Designing an antibody Fv against the CS domain of Drosophila nudC

This site asks a binder to cover a small hydrophobic patch on exposed strands while accommodating many carboxylates and a few basic side chains nearby. Charged groups are costly to take out of water unless they find new partners. The target is the CS domain of nuclear migration protein nudC from Drosophila melanogaster.

Target sequence: CTLENYTWTQTLEEVELKIPFNLTFGLRARDLVISIGKKSLKVGIKGQTPIIDGELCGEVKTEESVWVLQDSKTVMITLDKINKMNWWSRLV

Starting Fv: VH: QVQLVQSGAEVKKPGASVKVSCKAFGYTFLSKFVHWVRQAPGQGLEWVGWIYVNNGLTNYAQKFQGRVTMTRDTSISTAYMELSRLRSDDTAVYYCARPLVGKRTLAIWGQGTMVTVSS VL: DIQMTQSPSSVSASVGDRVTIACRASESISNKLNWYQQRPGKAPQLLIYAASSLQSGVPSRFSGSGSGTDFTLTINSLQPEDFATYYCQQYYLSPWTFGGGTKLEIK

Structure prediction before any mutation:
């Protein structure tokens, strides 16, 4: 699935997000607000309106979920689904 | 019963590379993160980075960026850390460490691999 | 990077004593702090996670406290097997960083 500011895909076990930031400068991890809750996700740049701020379609294991910043511009997130027998119809 | 077993000690010359392996037993109880931590002789612990074994995503401490490569082979439950362009101050014991599933804290440690870099 | 400062760097104490080891973070790390014990020639072992939670199998004489920037590890009724080096470690922000260690020697 592709939305205007990011793409997401899934397997039964996990959800993967790719969130490019189209900026003229490189980001640092400290510039980001990324919060992965059990059923919530917030992603954005400090001091700006979040790109994602909402309730997830399903619950995730926060300790087994991960995010990284690649090439100072793209956030990659992997969410580890708790219910591994449920296809999500939406991200948030 | 949960265990991490690392490859044996290595002696290298400056400029060379080394690749250390870390095989997991009891894999289903272990987190998807594999961390690498090193300790120079007589010194403290230093975090090198982690690899997420499901998809190979990595996160390295900045001082190792460009010299370290972490990979995995999920078919044999083994993670690898390769450090290139070795110098004498890379001499250390290199540990792999993994959280138990559902945790982020390093509960399970390998026995360590001594890497000696000398001319 | 978040710097972790441990004090003291070494301490000498007798069996039965109470020992307290301090760890200070250069910025707030909430409760994202671990304590490890390392005996000579061995890998580190996790003692305390999330500042105050005792790892399974760790004797109850070990306890941790603190949040934000100031943390302590306390060993009540020191035993001979407790002489080792102790490290704090933050996992709040990459890179993960360790304190310089505190060597506990039994007098």
């Amino acid at each position: 699935c592709t939305l205007e500011n990011y793409t997401w895909t899934q397997t039964l076990e996990e959800v993967e997000l790719k969130i490019p930031f189209n900026l003229t400068f490189g980001l640092r991890a400290r510039d980001l607000v990324i919060s992965i809750g059990k059923k919530s996700l917030k992603v954005g740049i400090k001091g700006q309106t979040p790109i994602i701020d909402g309730e997830l379609c399903g619950e995730v294991k926060t300790e087994e979920s991960v995010w990284v910043l690649q090439d100072s511009k793209t956030v990659m997130i992997t969410l580890d689904k708790i219910n591994k027998m449920n296809w999500w119809s939406r991200l948030v | 019963q949960v265990q991490l077993v690392q490859s044996g000690a290595e002696v290298k010359k400056p400029g060379a590379s080394v690749k250390v392996s870390c095989k997991a037993f009891g894999y289903t109880f272990l987190s998807k993160f594999v961390h690498w931590v090193r300790q120079a002789p007589g010194q403290g612990l230093e975090w090198v980075g982690w690899i997420y074994v499901n998809n190979g995503l990595t996160n390295y401490a900045q001082k190792f960026q460009g010299r370290v490569t972490m990979t995995r082979d999920t078919s044999i439950s083994t993670a690898y850390m390769e450090l290139s362009r070795l110098r004498s101050d890379d001499t250390a014991v290199y540990y792999c460490a993994r959280p138990l599933v559902g945790k982020r804290t390093l509960a399970i440690w390998g026995q360590g691999t001594m890497v000696t870099v000398s001319s | 990077d978040i710097q972790m400062t441990q004090s003291p760097s070494s301490v000498s104490a007798s069996v039965g004593d109470r020992v307290t080891i301090a760890c200070r973070a250069s910025e707030s790390i909430s409760n994202k702090l671990n304590w490890y014990q390392q005996r000579p020639g061995k890998a580190p072992q996790l003692l305390i996670y999330a500042a105050s939670s005792l790892q399974s199998g760790v004797p109850s004489r070990f306890s941790g406290s603190g949040s934000g920037t100031d943390f302590t590890l306390t060993i009540n009724s020191l035993q001979p097997e407790d002489f080792a080096t102790y490290y704090c470690q933050q996992y709040y922000l990459s890179p993960w960083t360790f304190g310089g260690g505190t060597k506990l020697e039994i007098k």

Every structure and binding outcome here comes from prediction, not measurement. Numbering is sequential along each chain; binder residues are marked VH or VL, and all others belong to the target.

In the starting model, VH F33, W50, Y52 and L57 cover the patch formed by target V66 and V68. Several VH residues hydrogen-bond to target E64, VH K32 pairs with D80, and VL reaches R30. This design is the current lead at the outset.

1. What happens when VH Y52->K replaces a ring with a flexible cation? Predicted binding is about unchanged. The tyrosine hydrogen-bonds to the target's E64 backbone and rests against V66 and T78; the lysine keeps T78 and forms a salt bridge with E14. VH S31 and K32 lose their bonds to E64, VH K32 switches from D80 to E13, and VL L93 gains A29 and W67. Gains and losses seem to cancel, and the edit is dropped.

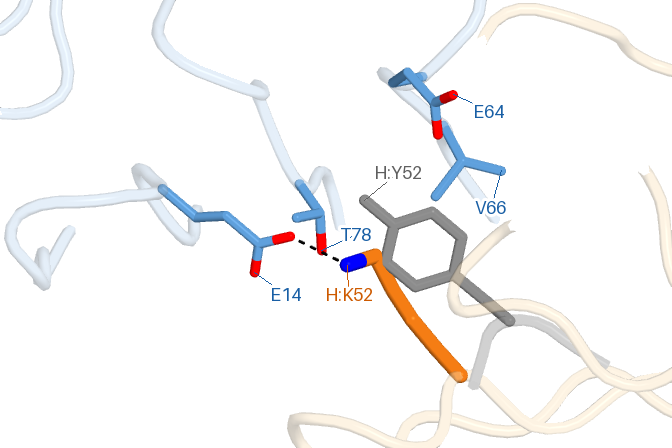
VH Y52->K with target E14, E64, V66 and T78, showing the old side chain in gray, the new in orange and target residues in blue. The close-ups each come from a single predicted structure, whose polar contacts are dashed; only those that persist from model to model count as bonds in the text.

2. How does VH G102->Y, in CDR-H3, fare? It is predicted to be tolerated, but is not kept. The glycine's backbone hydrogen bond to target E64 disappears, and the tyrosine only grazes E63. VH R104 also releases the E63 backbone. New contacts, from VH V101 to K61 and E64 and from VH N54 to E13, may compensate.

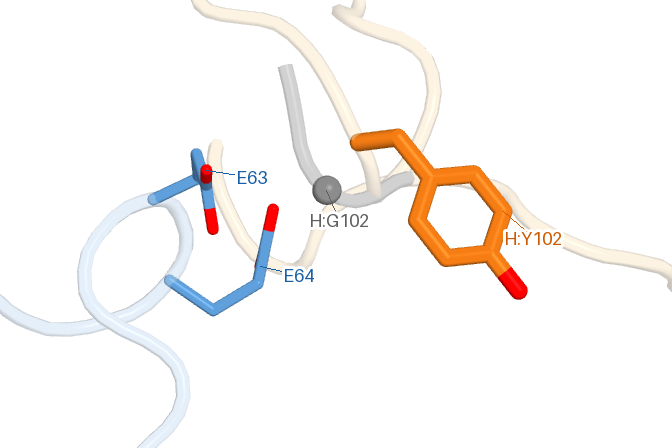
VH G102->Y beside target E63 and E64.

3. What does VH K32->N/N55->R do? Computed binding goes down slightly, so the starting design stays. The arginine trades a hydrogen bond to target T78 for salt bridges with E14 and E16. The asparagine at VH 32 loses the lysine's links to D80 and E64, which may outweigh that gain, although the edits cannot be judged separately.

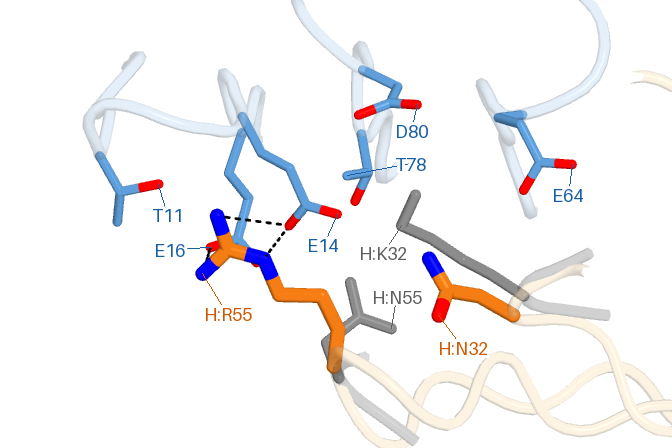
VH K32->N/N55->R with target E14, E16, E64, T78 and D80.

4. What is the effect of adding a carboxylate with VH V101->D? The variant is predicted to bind more tightly and becomes the current lead. The valine makes only marginal contact with target E64, whereas the aspartate forms a salt bridge with K61. That pairing apparently outweighs the like charge of E64 nearby: even a mostly acidic surface can offer an acid a local partner.

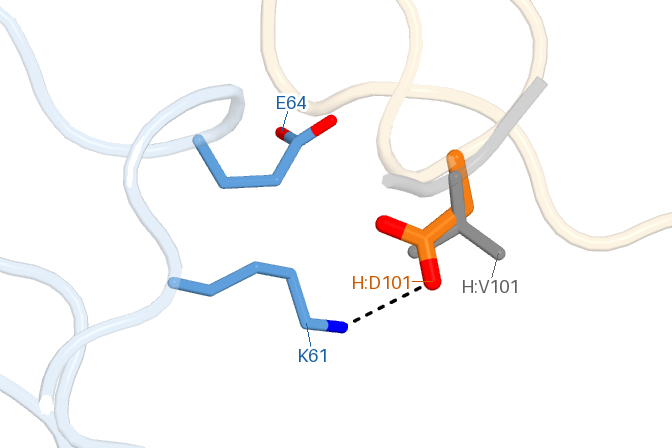
VH V101->D with target K61 and E64.

5. How does the extra hydroxyl of VH F33->Y affect the design? Predicted binding is greatly reduced, and the edit is discarded. The phenylalanine lies against target V66, but the variant cannot be placed reliably, so its contacts are unknown. One possibility is that this spot has little room for a larger, more polar side chain.

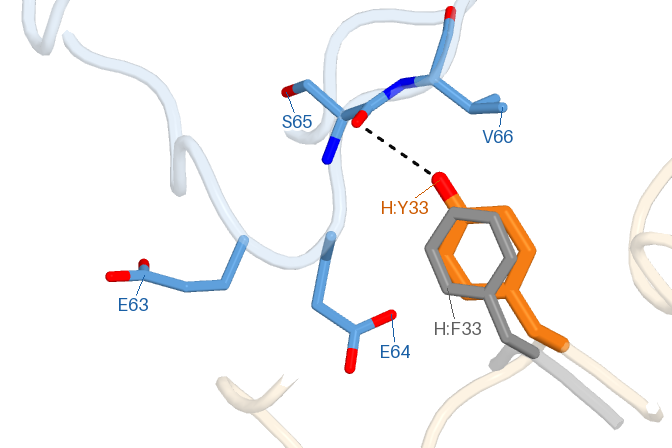
VH F33->Y with target E63, E64, S65 and V66.

6. What follows from VH K32->H? It is disfavored by the calculation, and lysine stays. The histidine keeps the backbone hydrogen bond to target E64 and leans against that residue, but offers D80 a hydrogen bond in place of a salt bridge. Histidine is mostly neutral, so lost charge is a plausible cause. Links from VH R104 to the E63 backbone and VL E27 to R30 also vanish.

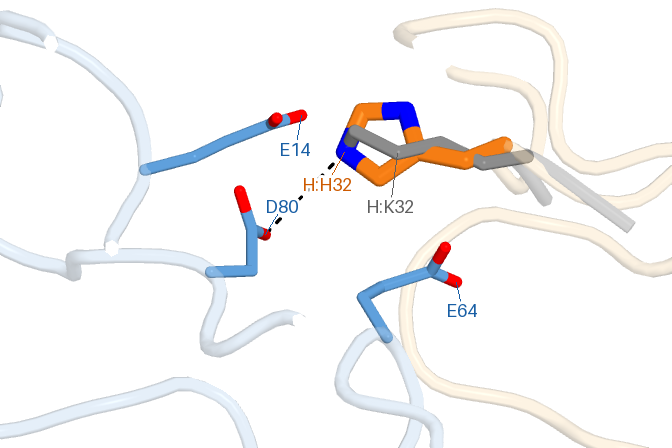
VH K32->H near target E14, E64 and D80.

7. On the light chain, what does VL E27->W do? Computed binding holds about level, and the edit is not adopted. A salt bridge with target R30 gives way to tryptophan packing against the same arginine, while VH N54 gains a hydrogen bond to E13. Either kind of contact with R30 appears acceptable.

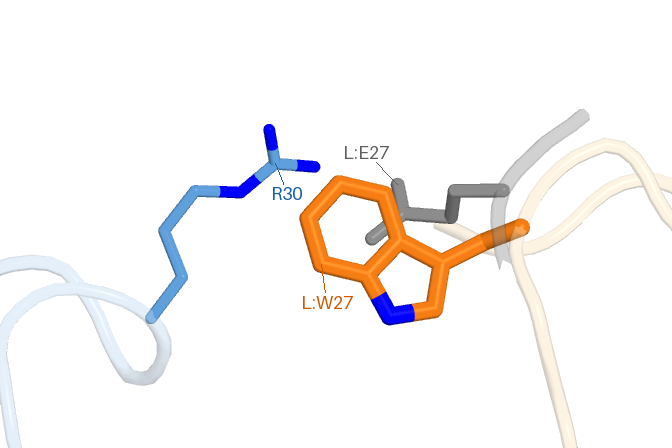
VL E27->W beside target R30.

8. How does the design respond to the added positive charge of VH S31->R/L100->K? It is predicted to bind more weakly, and neither edit is kept. The serine's hydrogen bond to target E64 is lost, and neither new side chain finds a lasting partner. VH K32 and Y52 give up their bonds to E64 and gain contacts with E14. Positive charge alone seems insufficient, though either edit could be responsible.

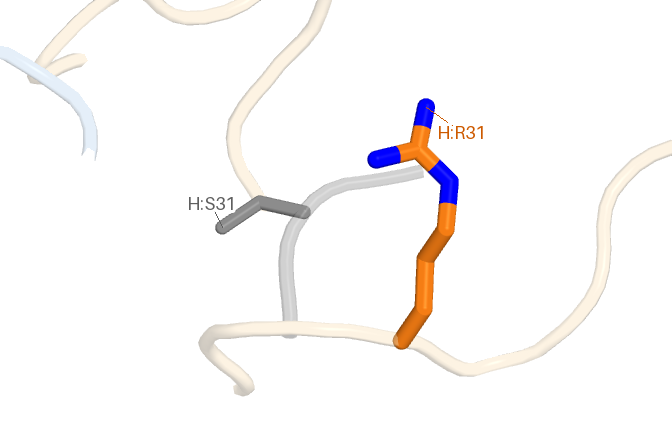
VH S31->R, with the previous binder superimposed on the new pose.

9. What comes of VL L93->D, near target R30? Predicted binding is essentially unchanged, so leucine stays. In the current lead the leucine only brushes R30, and the aspartate makes no persistent contact. The VL E27 bridge to R30 and the VH W50 contact with V68 are lost, perhaps offset by VH K32 pairing with E13 and E14.

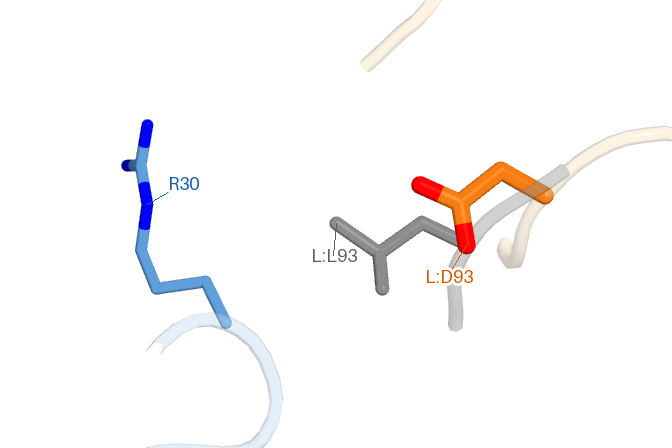
VL L93->D with target R30.

10. What happens when VH D101->R reverses a charge? Computed binding goes down, and aspartate is retained. The salt bridge with target K61 disappears, and the arginine scarcely reaches E64. VH K32 and Y52 again lose their bonds to E64 while gaining contacts with E14. A cation near K61 may be unwelcome and unsettle the neighboring loops.

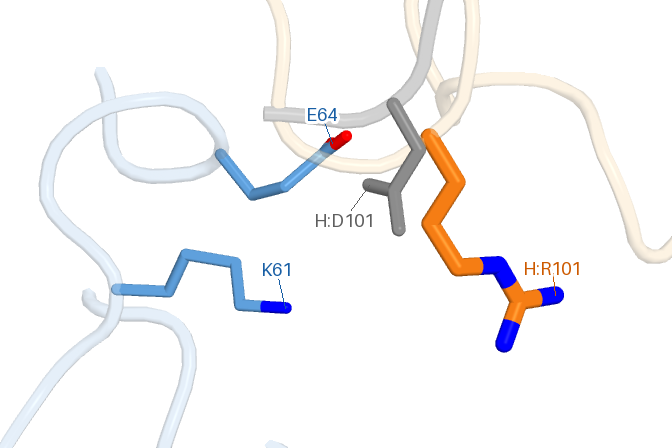
VH D101->R with target K61 and E64.

11. How does the aromatic pair VH K32->Y/Y52->W fare? It is predicted to be severely damaging and is dropped. In the current lead these positions engage target E14, E64, V66, T78 and D80; the variant yields no trustworthy arrangement to compare. Lost charge and added bulk are both plausible causes, and neither edit can be singled out.

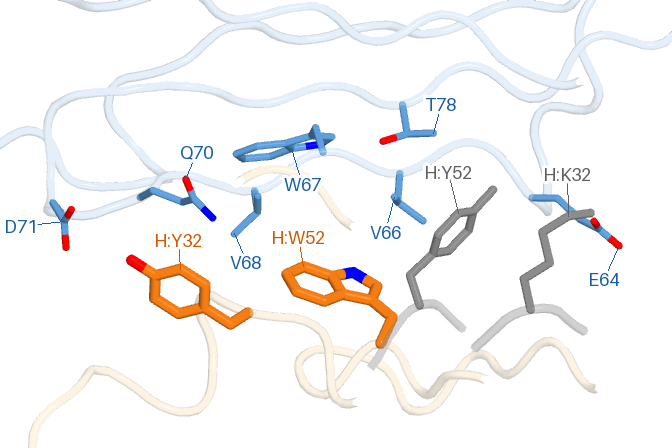
VH K32->Y/Y52->W with target residues including E64, V66, W67, V68 and T78.

12. What does VH F33->L do? Predicted binding is greatly improved, and this variant becomes the current lead. Leucine sits against target V66 just as phenylalanine does. VH Y52 gains packing with E14 but loses its E64 bond, VH W50 leaves V68, and VH R104 releases the E63 backbone. These contacts do not explain so large a gain. Given the tyrosine result, a smaller nonpolar side chain may simply fit better.

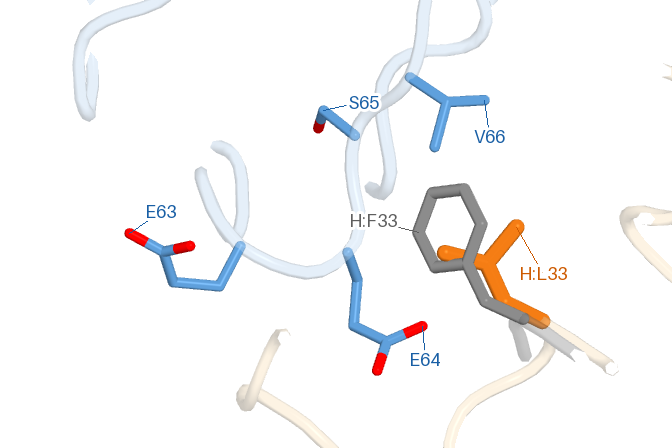
VH F33->L with target E63, E64, S65 and V66.

13. What is the result of VH Y52->R/T105->G? Computed binding goes up slightly, and both edits join the current lead. The arginine gives up the tyrosine's contact with target V66, keeps T78, forms salt bridges with E14 and D80, and hydrogen-bonds to the E64 backbone. VH W50 also regains V68. The broad guanidinium group plausibly suits these clustered acids. VH 105 has no stable target contact before or after, but glycine could alter the loop, so the credit cannot be assigned.

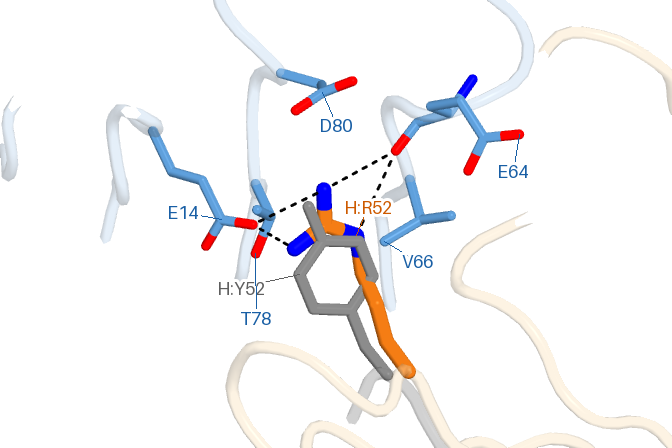
VH Y52->R with target E14, E64, V66, T78 and D80.

14. How does removing a charge with VH R104->Q play out? The edit is predicted to be tolerated, though it is not carried forward. The arginine forms a salt bridge with target E63 and hydrogen-bonds to the backbone of E63 and S65; glutamine keeps only the packing against E63. Those polar links may contribute little once the cost of shedding water is paid.

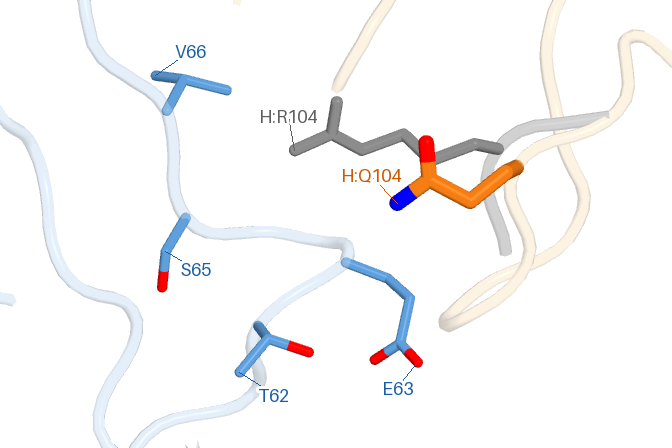
VH R104->Q with target T62, E63, S65 and V66.

15. What does lengthening an amide with VH N55->Q do? The variant is predicted to bind slightly more weakly and is set aside. Asparagine hydrogen-bonds to target E16 and T78, whereas glutamine holds only T78. New contacts from VH R52 to V66 and from VH N54 to E13 and E14 apparently fall short of compensating, suggesting that the shorter amide is better placed.

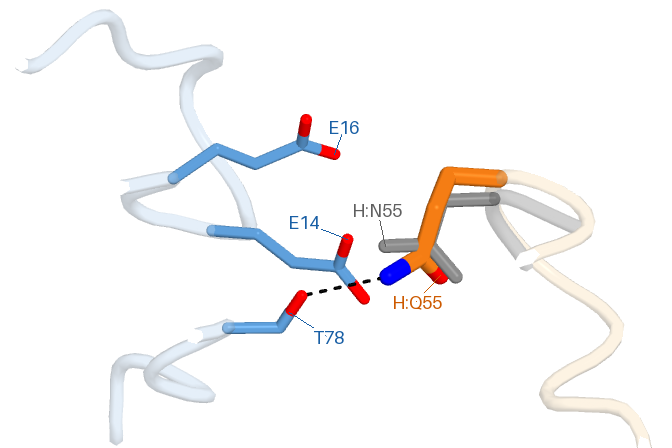
VH N55->Q with target E14, E16 and T78.

16. What happens when VH K32->R exchanges one cation for another? Predicted binding is about the same, and the current lead stands. Arginine preserves the salt bridge with target D80 and the backbone hydrogen bond to E64, adding packing against both. It also lies near the like charge of K61 as well as K84, and VH N54 loses its bond to E14. Together with the histidine result, this suggests that charge is what matters here.

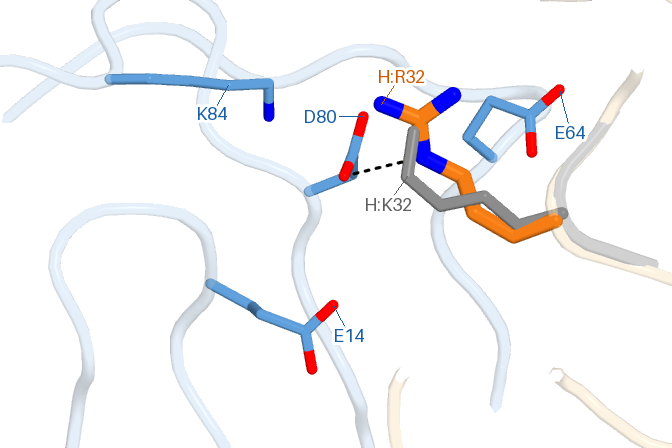
VH K32->R with target E14, E64, D80 and K84.

17. How does the nonpolar replacement VH D101->I fare? Computed binding hardly moves, so aspartate remains. The salt bridge with target K61 goes, but so does the like charge beside E64, against which isoleucine now packs. VH R52 loses D80 and VH N55 loses E16. The K61 bridge is therefore dispensable in this background, perhaps because isoleucine supplies packing that the shorter valine could not.

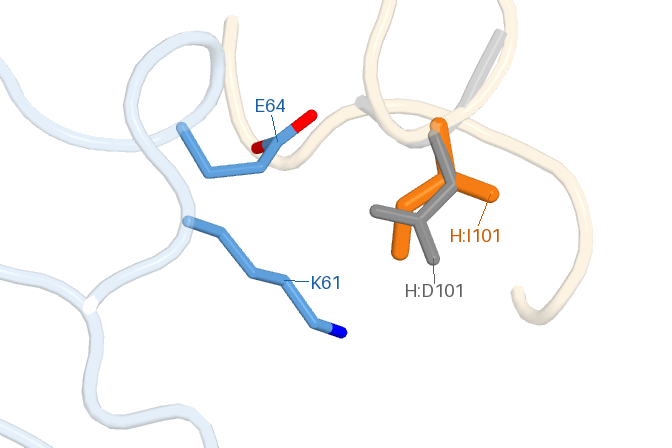
VH D101->I with target K61 and E64.

18. What is the effect of VH N54->Y? It is slightly disfavored by the calculation and is not kept. A hydrogen bond to target E14 becomes a packing contact. VH R52 gains packing with E14 and VH L57 with M76, while VH W50 loses V68. A small hydrogen-bond donor may suit this carboxylate better than a bulky ring.

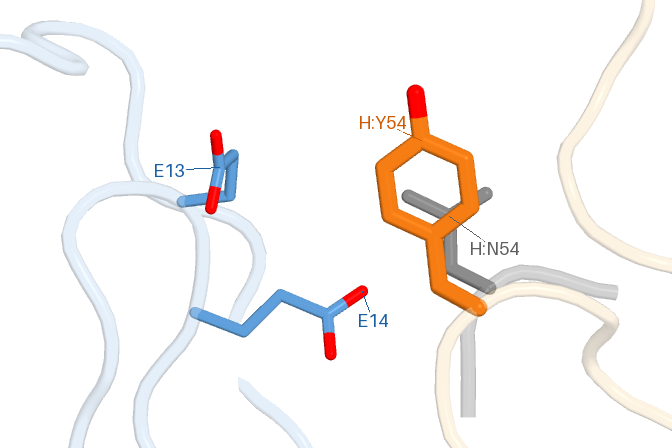
VH N54->Y with target E13 and E14.

The best design overall comes from variant 13. It carries VH F33->L/Y52->R/V101->D/T105->G with VL unchanged, has a confidently modelled interface, and is predicted to bind far more tightly than the start.

Final Fv: VH: QVQLVQSGAEVKKPGASVKVSCKAFGYTFLSKLVHWVRQAPGQGLEWVGWIRVNNGLTNYAQKFQGRVTMTRDTSISTAYMELSRLRSDDTAVYYCARPLDGKRGLAIWGQGTMVTVSS VL: DIQMTQSPSSVSASVGDRVTIACRASESISNKLNWYQQRPGKAPQLLIYAASSLQSGVPSRFSGSGSGTDFTLTINSLQPEDFATYYCQQYYLSPWTFGGGTKLEIK

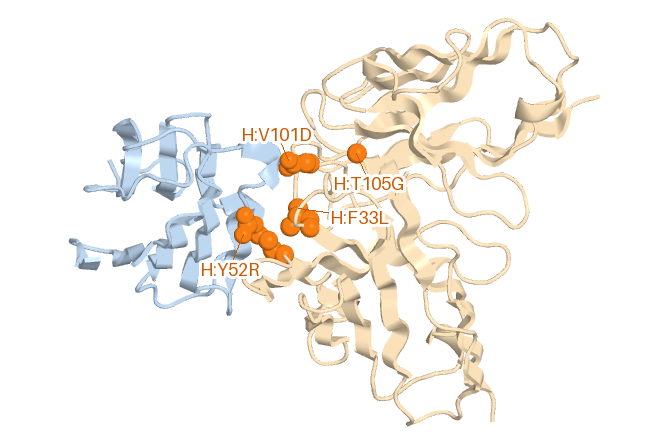
The whole final complex, with the target in pale blue, the binder in pale orange and side chains that differ from the start as orange spheres.

The predictions favor a VH-dominated interface with a compact hydrophobic center and carefully placed charges around it. The clearest preference is for leucine at VH 33, against target V66, with VH W50 and L57 covering the rest of the patch. VH 32 is best given a cation, lysine or arginine, that pairs with D80 while its backbone bonds to E64. Arginine at VH 52, reaching E14 and D80, is slightly favored in company with glycine at VH 105. Short amides suit VH 54 and 55, facing E14, E16 and T78. VH 101 accepts either aspartate paired with K61 or isoleucine against E64, while VH 102, VH 104, VL 27 and VL 93 each tolerate the replacement tried.

The predictions argue against aromatic rings at VH 33, especially tyrosine, and against removing the charge at VH 32, placing arginine at VH 101 or, more mildly, enlarging VH 54 or 55. Acidic as this site is, they give no support to adding cations that lack a specific partner.